The target is a CsbD-like domain-containing protein from Herbaspirillum. The site is a helical stretch where a strip of hydrophobic side chains runs between charged and polar ones.

Target sequence: MNKDQLAGNLKIALGRLHENLAKVSGDQSRRRHALQLQEAGEVQRTIGNAREIIKDSIKHAAKQHMSA

Starting design, an 82-residue minibinder: SIKRRIKRLLRKLLRKLRAKGLPEFYKVLMEMVKDVRKKGVTKAVAKGLIVLLEFYRKKLKDKSIRRVINEAIRLAKKVAAS

Computed backbone of the complex, before any changes:
């Protein structure tokens, strides 16, 4: 798991926790900020996933050139 | 060229994301564009672009934005398959 995947997952987890606390307290502003944090985490995790695919694809191509 | 067209579509997508007030999507796409400028639109980069763009398409429902995403995915798939 790369840095972006890890940071994204942490933002999602923290945002879910804050969303639950905001629901209990009825604080719509805090709920909105918690949802924004979750969205930011999802996007950050996704670039981490994309970068992992790039890295793995480069590794695979290098292996094929060594064999051929 | 296909690679030049992909870069053009990504910059168009950046402009639309900024215009619609979608800062997290804008920031992350900008980071991917920096990777593209550094590495070029290789097979590997095209595969990563597809993953990112498919997520954007899932989350962003604006028709104008989705048209740009769909064309970028179509071209990126051609590069990935070549």
């Amino acid at each position: 798991m790369n840095k972006d995947q890890l940071a994204g997952n942490l933002k999602i987890a923290l945002g879910r926790l804050h969303e639950n606390l905001a629901k209990v307290s009825g604080d719509q502003s805090r709920r909105r900020h918690a949802l924004q944090l979750q969205e930011a985490g999802e996007v950050q995790r996704t670039i981490g996933n994309a970068r992992e695919i790039i890295k793995d694809s480069i590794k695979h191509a290098a292996k094929q050139h060594m064999s051929a | 060229s296909i690679k030049r067209r992909i870069k053009r579509l990504l910059r168009k997508l950046l402009r639309k994301l900024r215009a619609k007030g979608l800062p997290e999507f804008y920031k992350v796409l900008m980071e991917m564009v920096k990777d593209v400028r550094k590495k070029g639109v290789t097979k590997a980069v095209a595969k990563g672009l597809i993953v990112l763009l498919e997520f954007y398409r899932k989350k962003l429902k604006d028709k104008s934005i989705r048209r740009v995403i769909n064309e970028a995915i179509r071209l990126a798939k051609k590069v990935a398959a070549s």

The binder lays its second and third helices along the target's Val43, Thr46, Ile47, Ala50 and Ile54, with salt bridges to Glu42 and Arg51 alongside. All structures and effects on binding here are computational predictions, not measurements. Each variant is made from the incumbent, the best design so far, and compared with it.

## Tyrosine at 32

Here is the call for tyrosine in place of Met32: predicted binding is down. The methionine, on the binder's second helix, rests against target Ile47 and Ile54, while the variant cannot be placed reliably. A rigid ring with a polar tip may fit these isoleucines less well than a flexible chain.

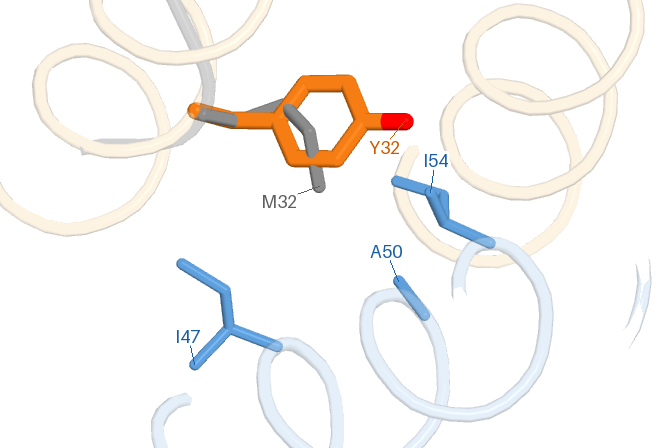
Tyrosine (orange) in place of Met32 (gray), with target Ile47, Ala50 and Ile54 (blue). Each close-up shows one of several predicted models, with close polar atoms joined by dashes; the text counts only contacts that most of the models share.

## Threonine at 52

The variant with threonine in place of Leu52 shows a computed loss in affinity. From the binder's third helix, the leucine covers target Thr46 and Ile47 in the middle of the strip. Threonine yields no dependable complex, perhaps because a shorter, polar side chain branched at its beta carbon cannot reproduce that fit.

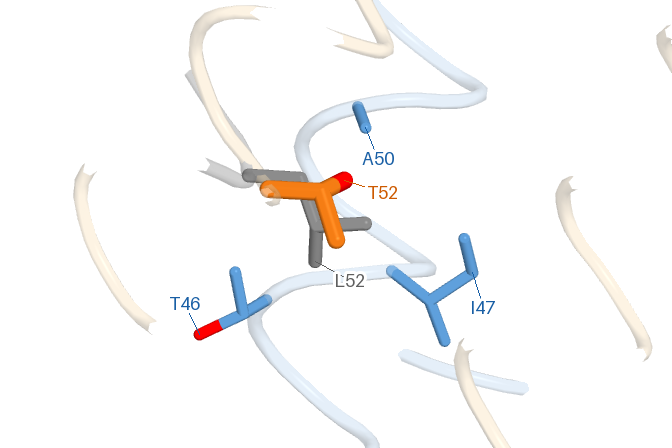
Threonine in place of Leu52, with target Thr46, Ile47 and Ala50.

## Leucine at 44

The model says leucine in place of Ala44 weakens the interface. This alanine, early in the binder's third helix, sits against target Ile54 and Ile58. With leucine the binding geometry is uncertain, so the cause is unclear, but hydrophobic neighbours evidently do not guarantee that a larger hydrophobic residue helps.

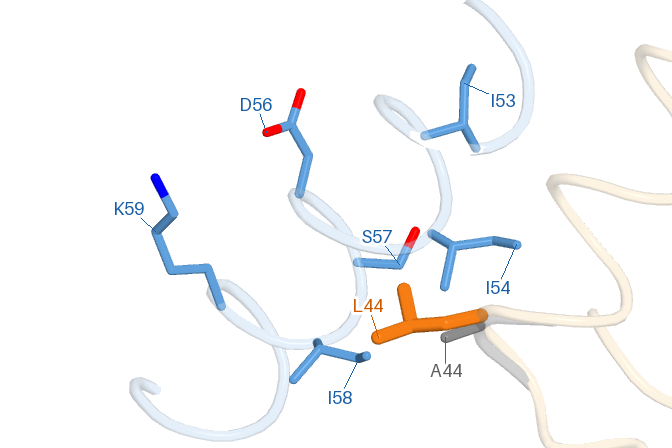
Leucine in place of Ala44, overlaid on the earlier design's pose, with target Ile54, Ser57 and Ile58.

## Tryptophan at 45

With tryptophan in place of Val45, binding drops, per the model. The valine, on the binder's third helix, only grazes target Ile54, and the variant finds no convincing arrangement on the target. There may be too little room here for an indole ring.

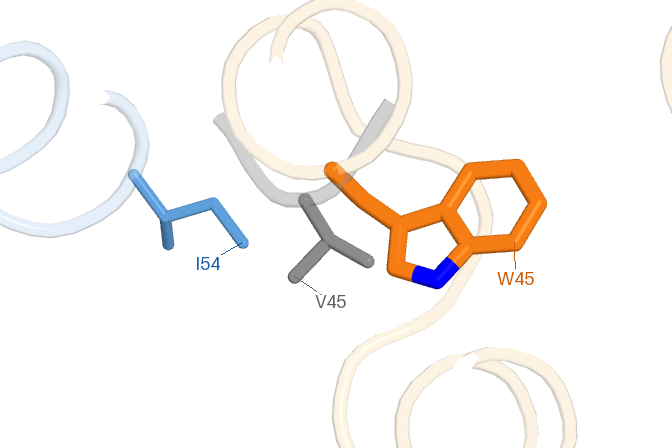
Tryptophan in place of Val45, with target Ile54.

## Isoleucine at 55

The call for isoleucine in place of Phe55 is that predicted binding is down. The ring, on the binder's third helix, spans target Glu42, Val43 and Thr46. The variant's contacts are unresolved, but isoleucine probably lacks the reach and flat face to cover that patch.

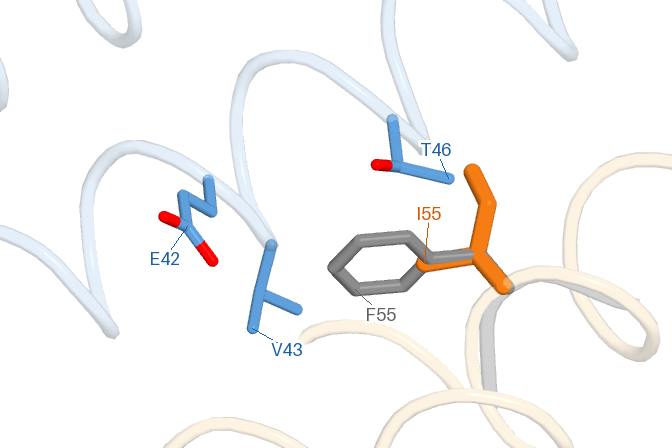
Isoleucine in place of Phe55, overlaid on the earlier design's pose, with target Glu42, Val43 and Thr46.

## Threonine at 44

Scored against the target, threonine in place of Ala44 gives a predicted loss in affinity. Alanine's contact with target Ile54 and Ile58 gives way to an uncertain complex. Threonine is less suited to a helix than alanine, which may contribute.

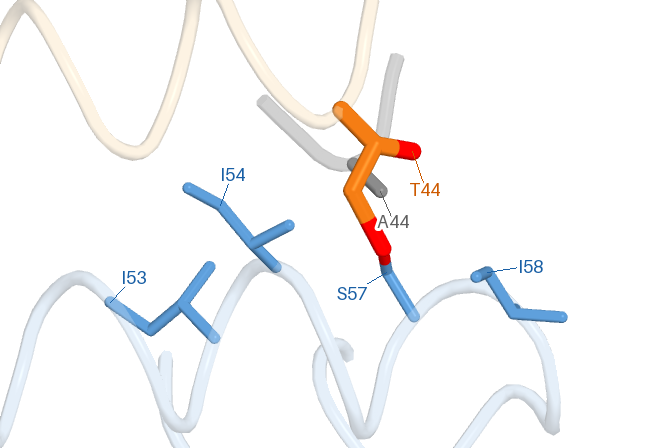
Threonine in place of Ala44, with target Ile54, Ser57 and Ile58.

## Tryptophan at 25

According to the model, tryptophan in place of Phe25 weakens the interface. The phenylalanine, on the binder's second helix, lies against target Glu39 and Val43, whereas the variant has no trustworthy placement. Both residues are aromatic, so ring size or shape is the likely difficulty.

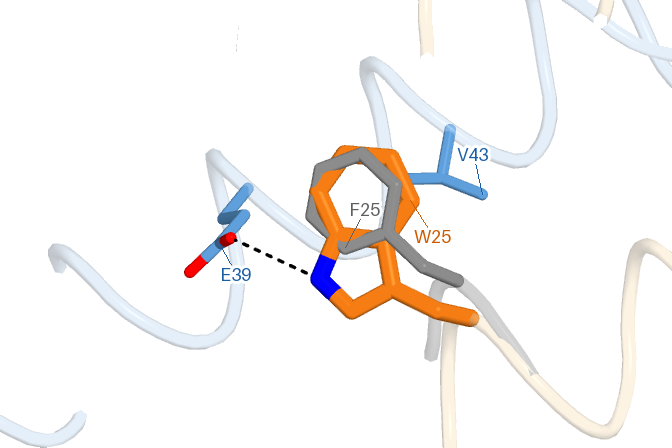
Tryptophan in place of Phe25, with target Glu39 and Val43.

## Proline at 52

When proline is tried in place of Leu52, modelled binding drops. Leucine's packing against target Thr46 and Ile47 has no clear counterpart, since the complex is poorly defined. Proline lacks the backbone amide hydrogen that a helix uses, so it may distort the third helix as well as remove a useful side chain.

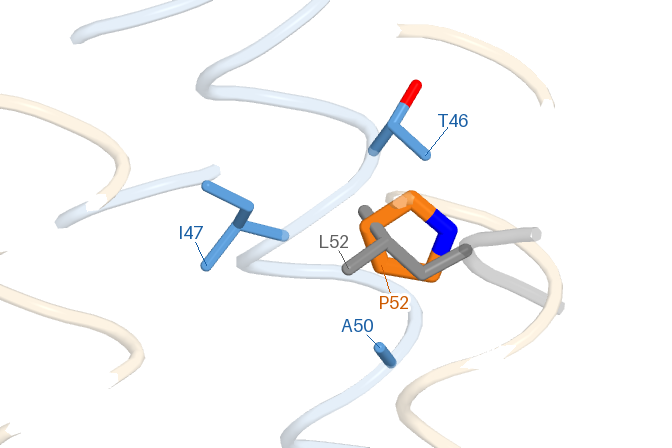
Proline in place of Leu52, with target Thr46, Ile47 and Ala50.

## Histidine at 59

Here is the call for histidine in place of binder Lys59: computed binding is down. The lysine forms a salt bridge from the third helix to target Glu42, and without it the binder's position is in doubt. Histidine is shorter and mostly uncharged at neutral pH, so it probably cannot sustain the pairing.

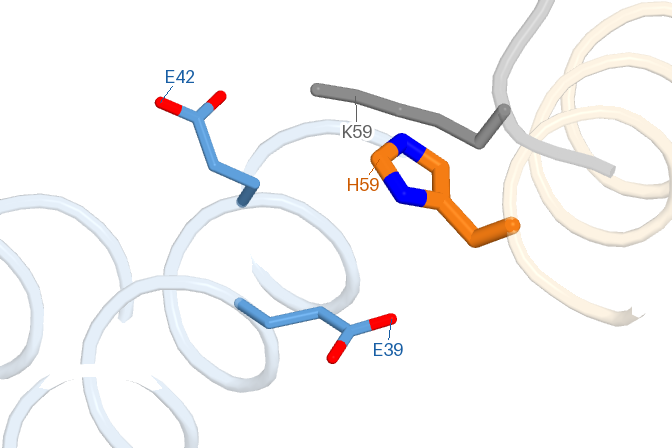
Histidine in place of binder Lys59, with target Glu39 and Glu42.

## Isoleucine at 52

The variant carrying isoleucine in place of Leu52 comes out with a predicted loss in affinity. Leucine meets target Thr46 and Ile47, but its isomer gives no reliable contacts to compare. Their size and hydrophobicity are alike, which points to the position of the branch.

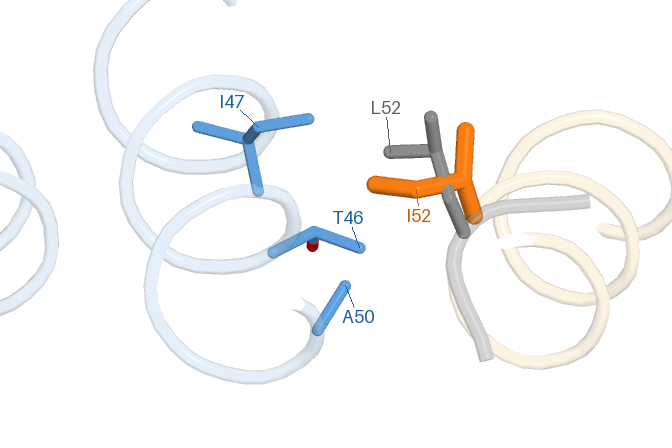
Isoleucine in place of Leu52, with target Thr46, Ile47 and Ala50.

## Lysine at 44

The model finds that lysine in place of Ala44 weakens the interface. It cannot settle how this variant sits, though a charge may be unwelcome where alanine meets target Ile54 and Ile58. The starting design remains the incumbent.

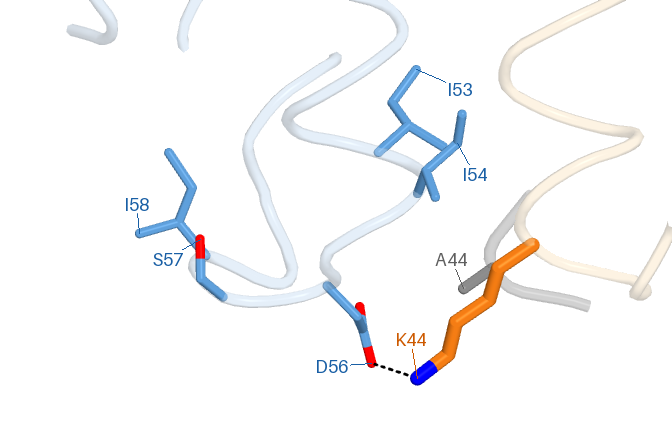
Lysine in place of Ala44, with target Ile54, Ser57 and Ile58.

## Leucine at 39

With leucine in place of Lys39, predicted binding rises sharply, and this variant becomes the incumbent. Both side chains, on the binder's second helix, only brush target Ile54, and binder Ala44 even loses its packing against target Ile54 and Ile58. The contacts therefore do not explain the gain. Removing a charge beside the hydrophobic strip may help, or leucine may steady the binder's own fold.

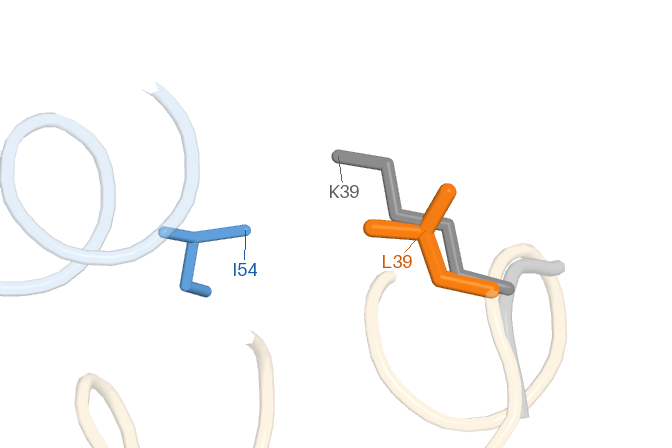
Leucine in place of Lys39, with target Ile54.

## Asparagine at 24

The call for asparagine in place of Glu24 is that predicted binding is up. The glutamate, on the binder's second helix, rests on target Ala40. Asparagine keeps that contact and adds a hydrogen bond to target Glu39. A neutral amide can donate to a carboxylate that another acid would repel, which plausibly accounts for the gain. Asn24 joins Leu39 in the incumbent.

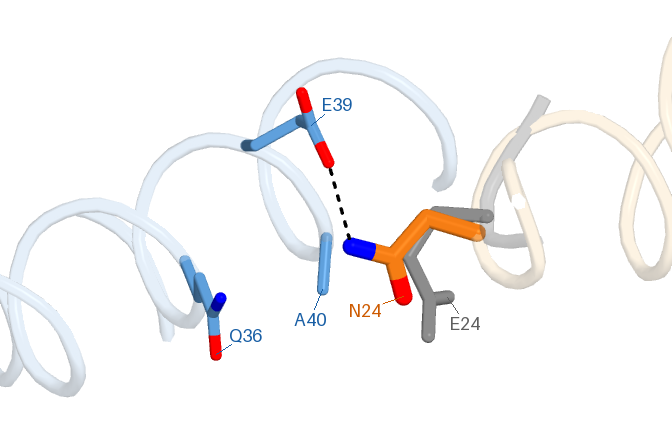
Asparagine in place of Glu24, with target Gln36, Glu39 and Ala40.

## Isoleucine at 52, with Asn24 and Leu39

Scored in this new background, isoleucine in place of Leu52 brings a large predicted loss in affinity. Isoleucine retains leucine's contacts with target Thr46 and Ile47 and also reaches Ala50, so lost contacts are not the explanation. Beta branching may strain the helix or its packing, and touching more residues need not mean fitting better.

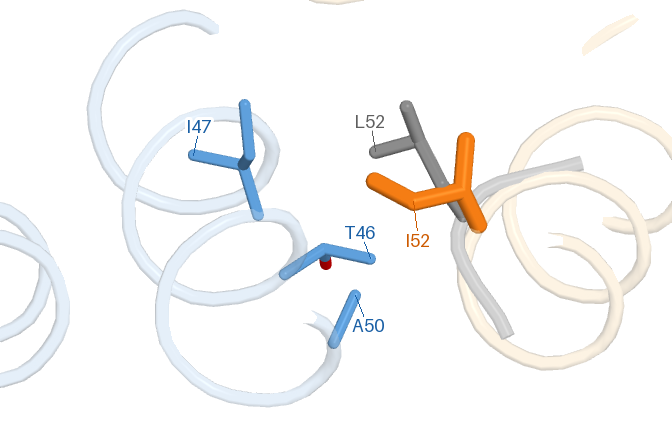
Isoleucine in place of Leu52, with target Thr46, Ile47 and Ala50.

## Leucine at 55

The model says leucine in place of Phe55 greatly weakens the interface. Without the ring across target Glu42, Val43 and Thr46, no well-defined complex emerges. Leucine suits helices yet loses ground, as isoleucine does, suggesting that the broad aromatic surface is what matters.

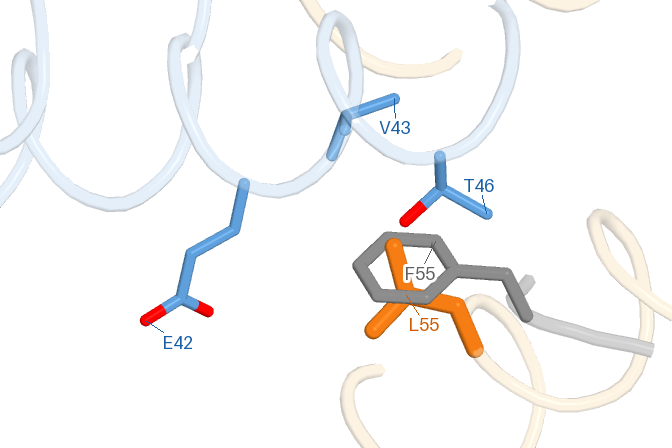
Leucine in place of Phe55, with target Glu42, Val43 and Thr46.

## Glycine at 28

With glycine in place of Val28, binding rises, per the model, and the substitution is carried forward. Valine, on the binder's second helix, presses against target Val43 and Ile47, which glycine hardly reaches. Elsewhere, binder Glu31 gains a backbone hydrogen bond with target Arg51 and binder Val45 settles against target Ile54, while binder Tyr56 loses contact with target Val43. Glycine usually costs helix stability, but removing the side chain may let the helices seat better.

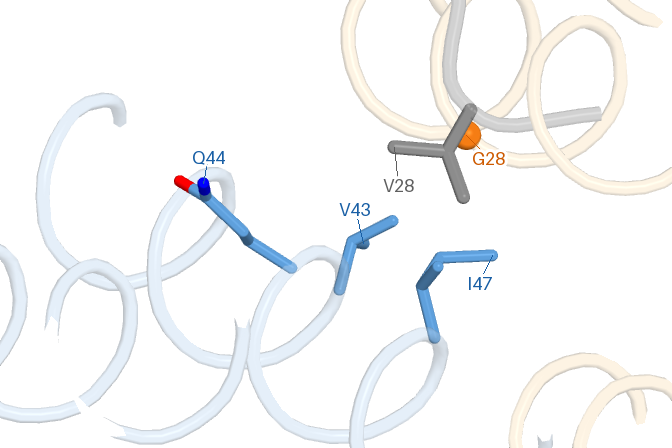
Glycine in place of Val28, with target Val43, Gln44 and Ile47.

## Histidine at 44

Here is the call for histidine in place of Ala44: predicted binding is about flat. In the incumbent, alanine again lies against target Ile54 and Ile58. Histidine keeps Ile58 and trades Ile54 for packing and a hydrogen bond with target Ser57, while the backbone hydrogen bond between binder Glu31 and target Arg51 disappears. These changes may cancel, and Ala44 stays.

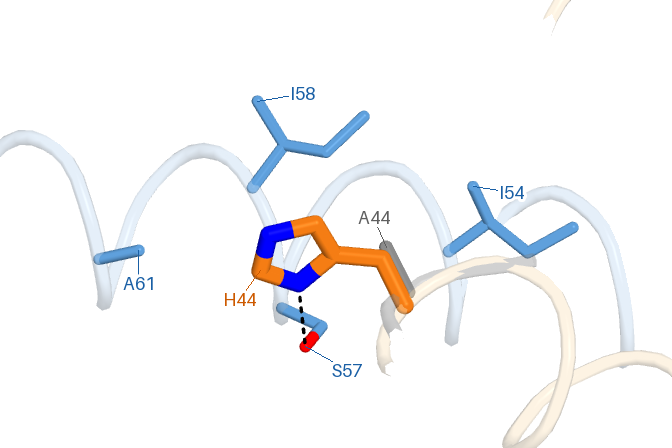
Histidine in place of Ala44, with target Ile54, Ser57, Ile58 and Ala61.

The best design overall has asparagine in place of Glu24, glycine in place of Val28 and leucine in place of Lys39. Its interface is modelled with confidence, and its predicted binding is far better than that of the start.

Final sequence: SIKRRIKRLLRKLLRKLRAKGLPNFYKGLMEMVKDVRKLGVTKAVAKGLIVLLEFYRKKLKDKSIRRVINEAIRLAKKVAAS

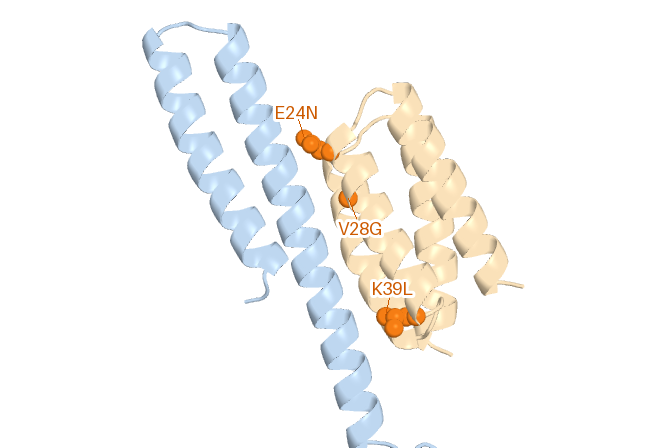
The final complex, with the target pale blue, the binder pale orange and the substitutions at 24, 28 and 39 as orange spheres.

Against this target, the predictions favor a binder that covers the hydrophobic strip with closely fitted side chains. Binder Phe25 and Phe55 supply aromatic faces around target Val43, flexible Met32 meets target Ile47, and Leu52 meets target Thr46. Farther along, small residues suffice: binder Val51 on target Ala50, and binder Ala44 and Val45 around target Ile54. Glycine is preferred to valine at binder position 28, and leucine strongly to lysine at 39.

Along the edges, the predictions favor complementary polar groups. Binder Glu31 and Asp35 pair with target Arg51, binder Lys59 pairs with target Glu42, and the neutral Asn24 forms hydrogen bonds with target Gln36 and Glu39.

They disfavor tryptophan at binder positions 25 and 45, tyrosine at 32, beta-branched residues or proline at 52, aliphatic replacements for Phe55, and histidine at 59. At 44, histidine is tolerated while leucine, threonine and lysine are not, though those are tested only in the starting design, so size alone gives no rule and alanine remains a sound choice.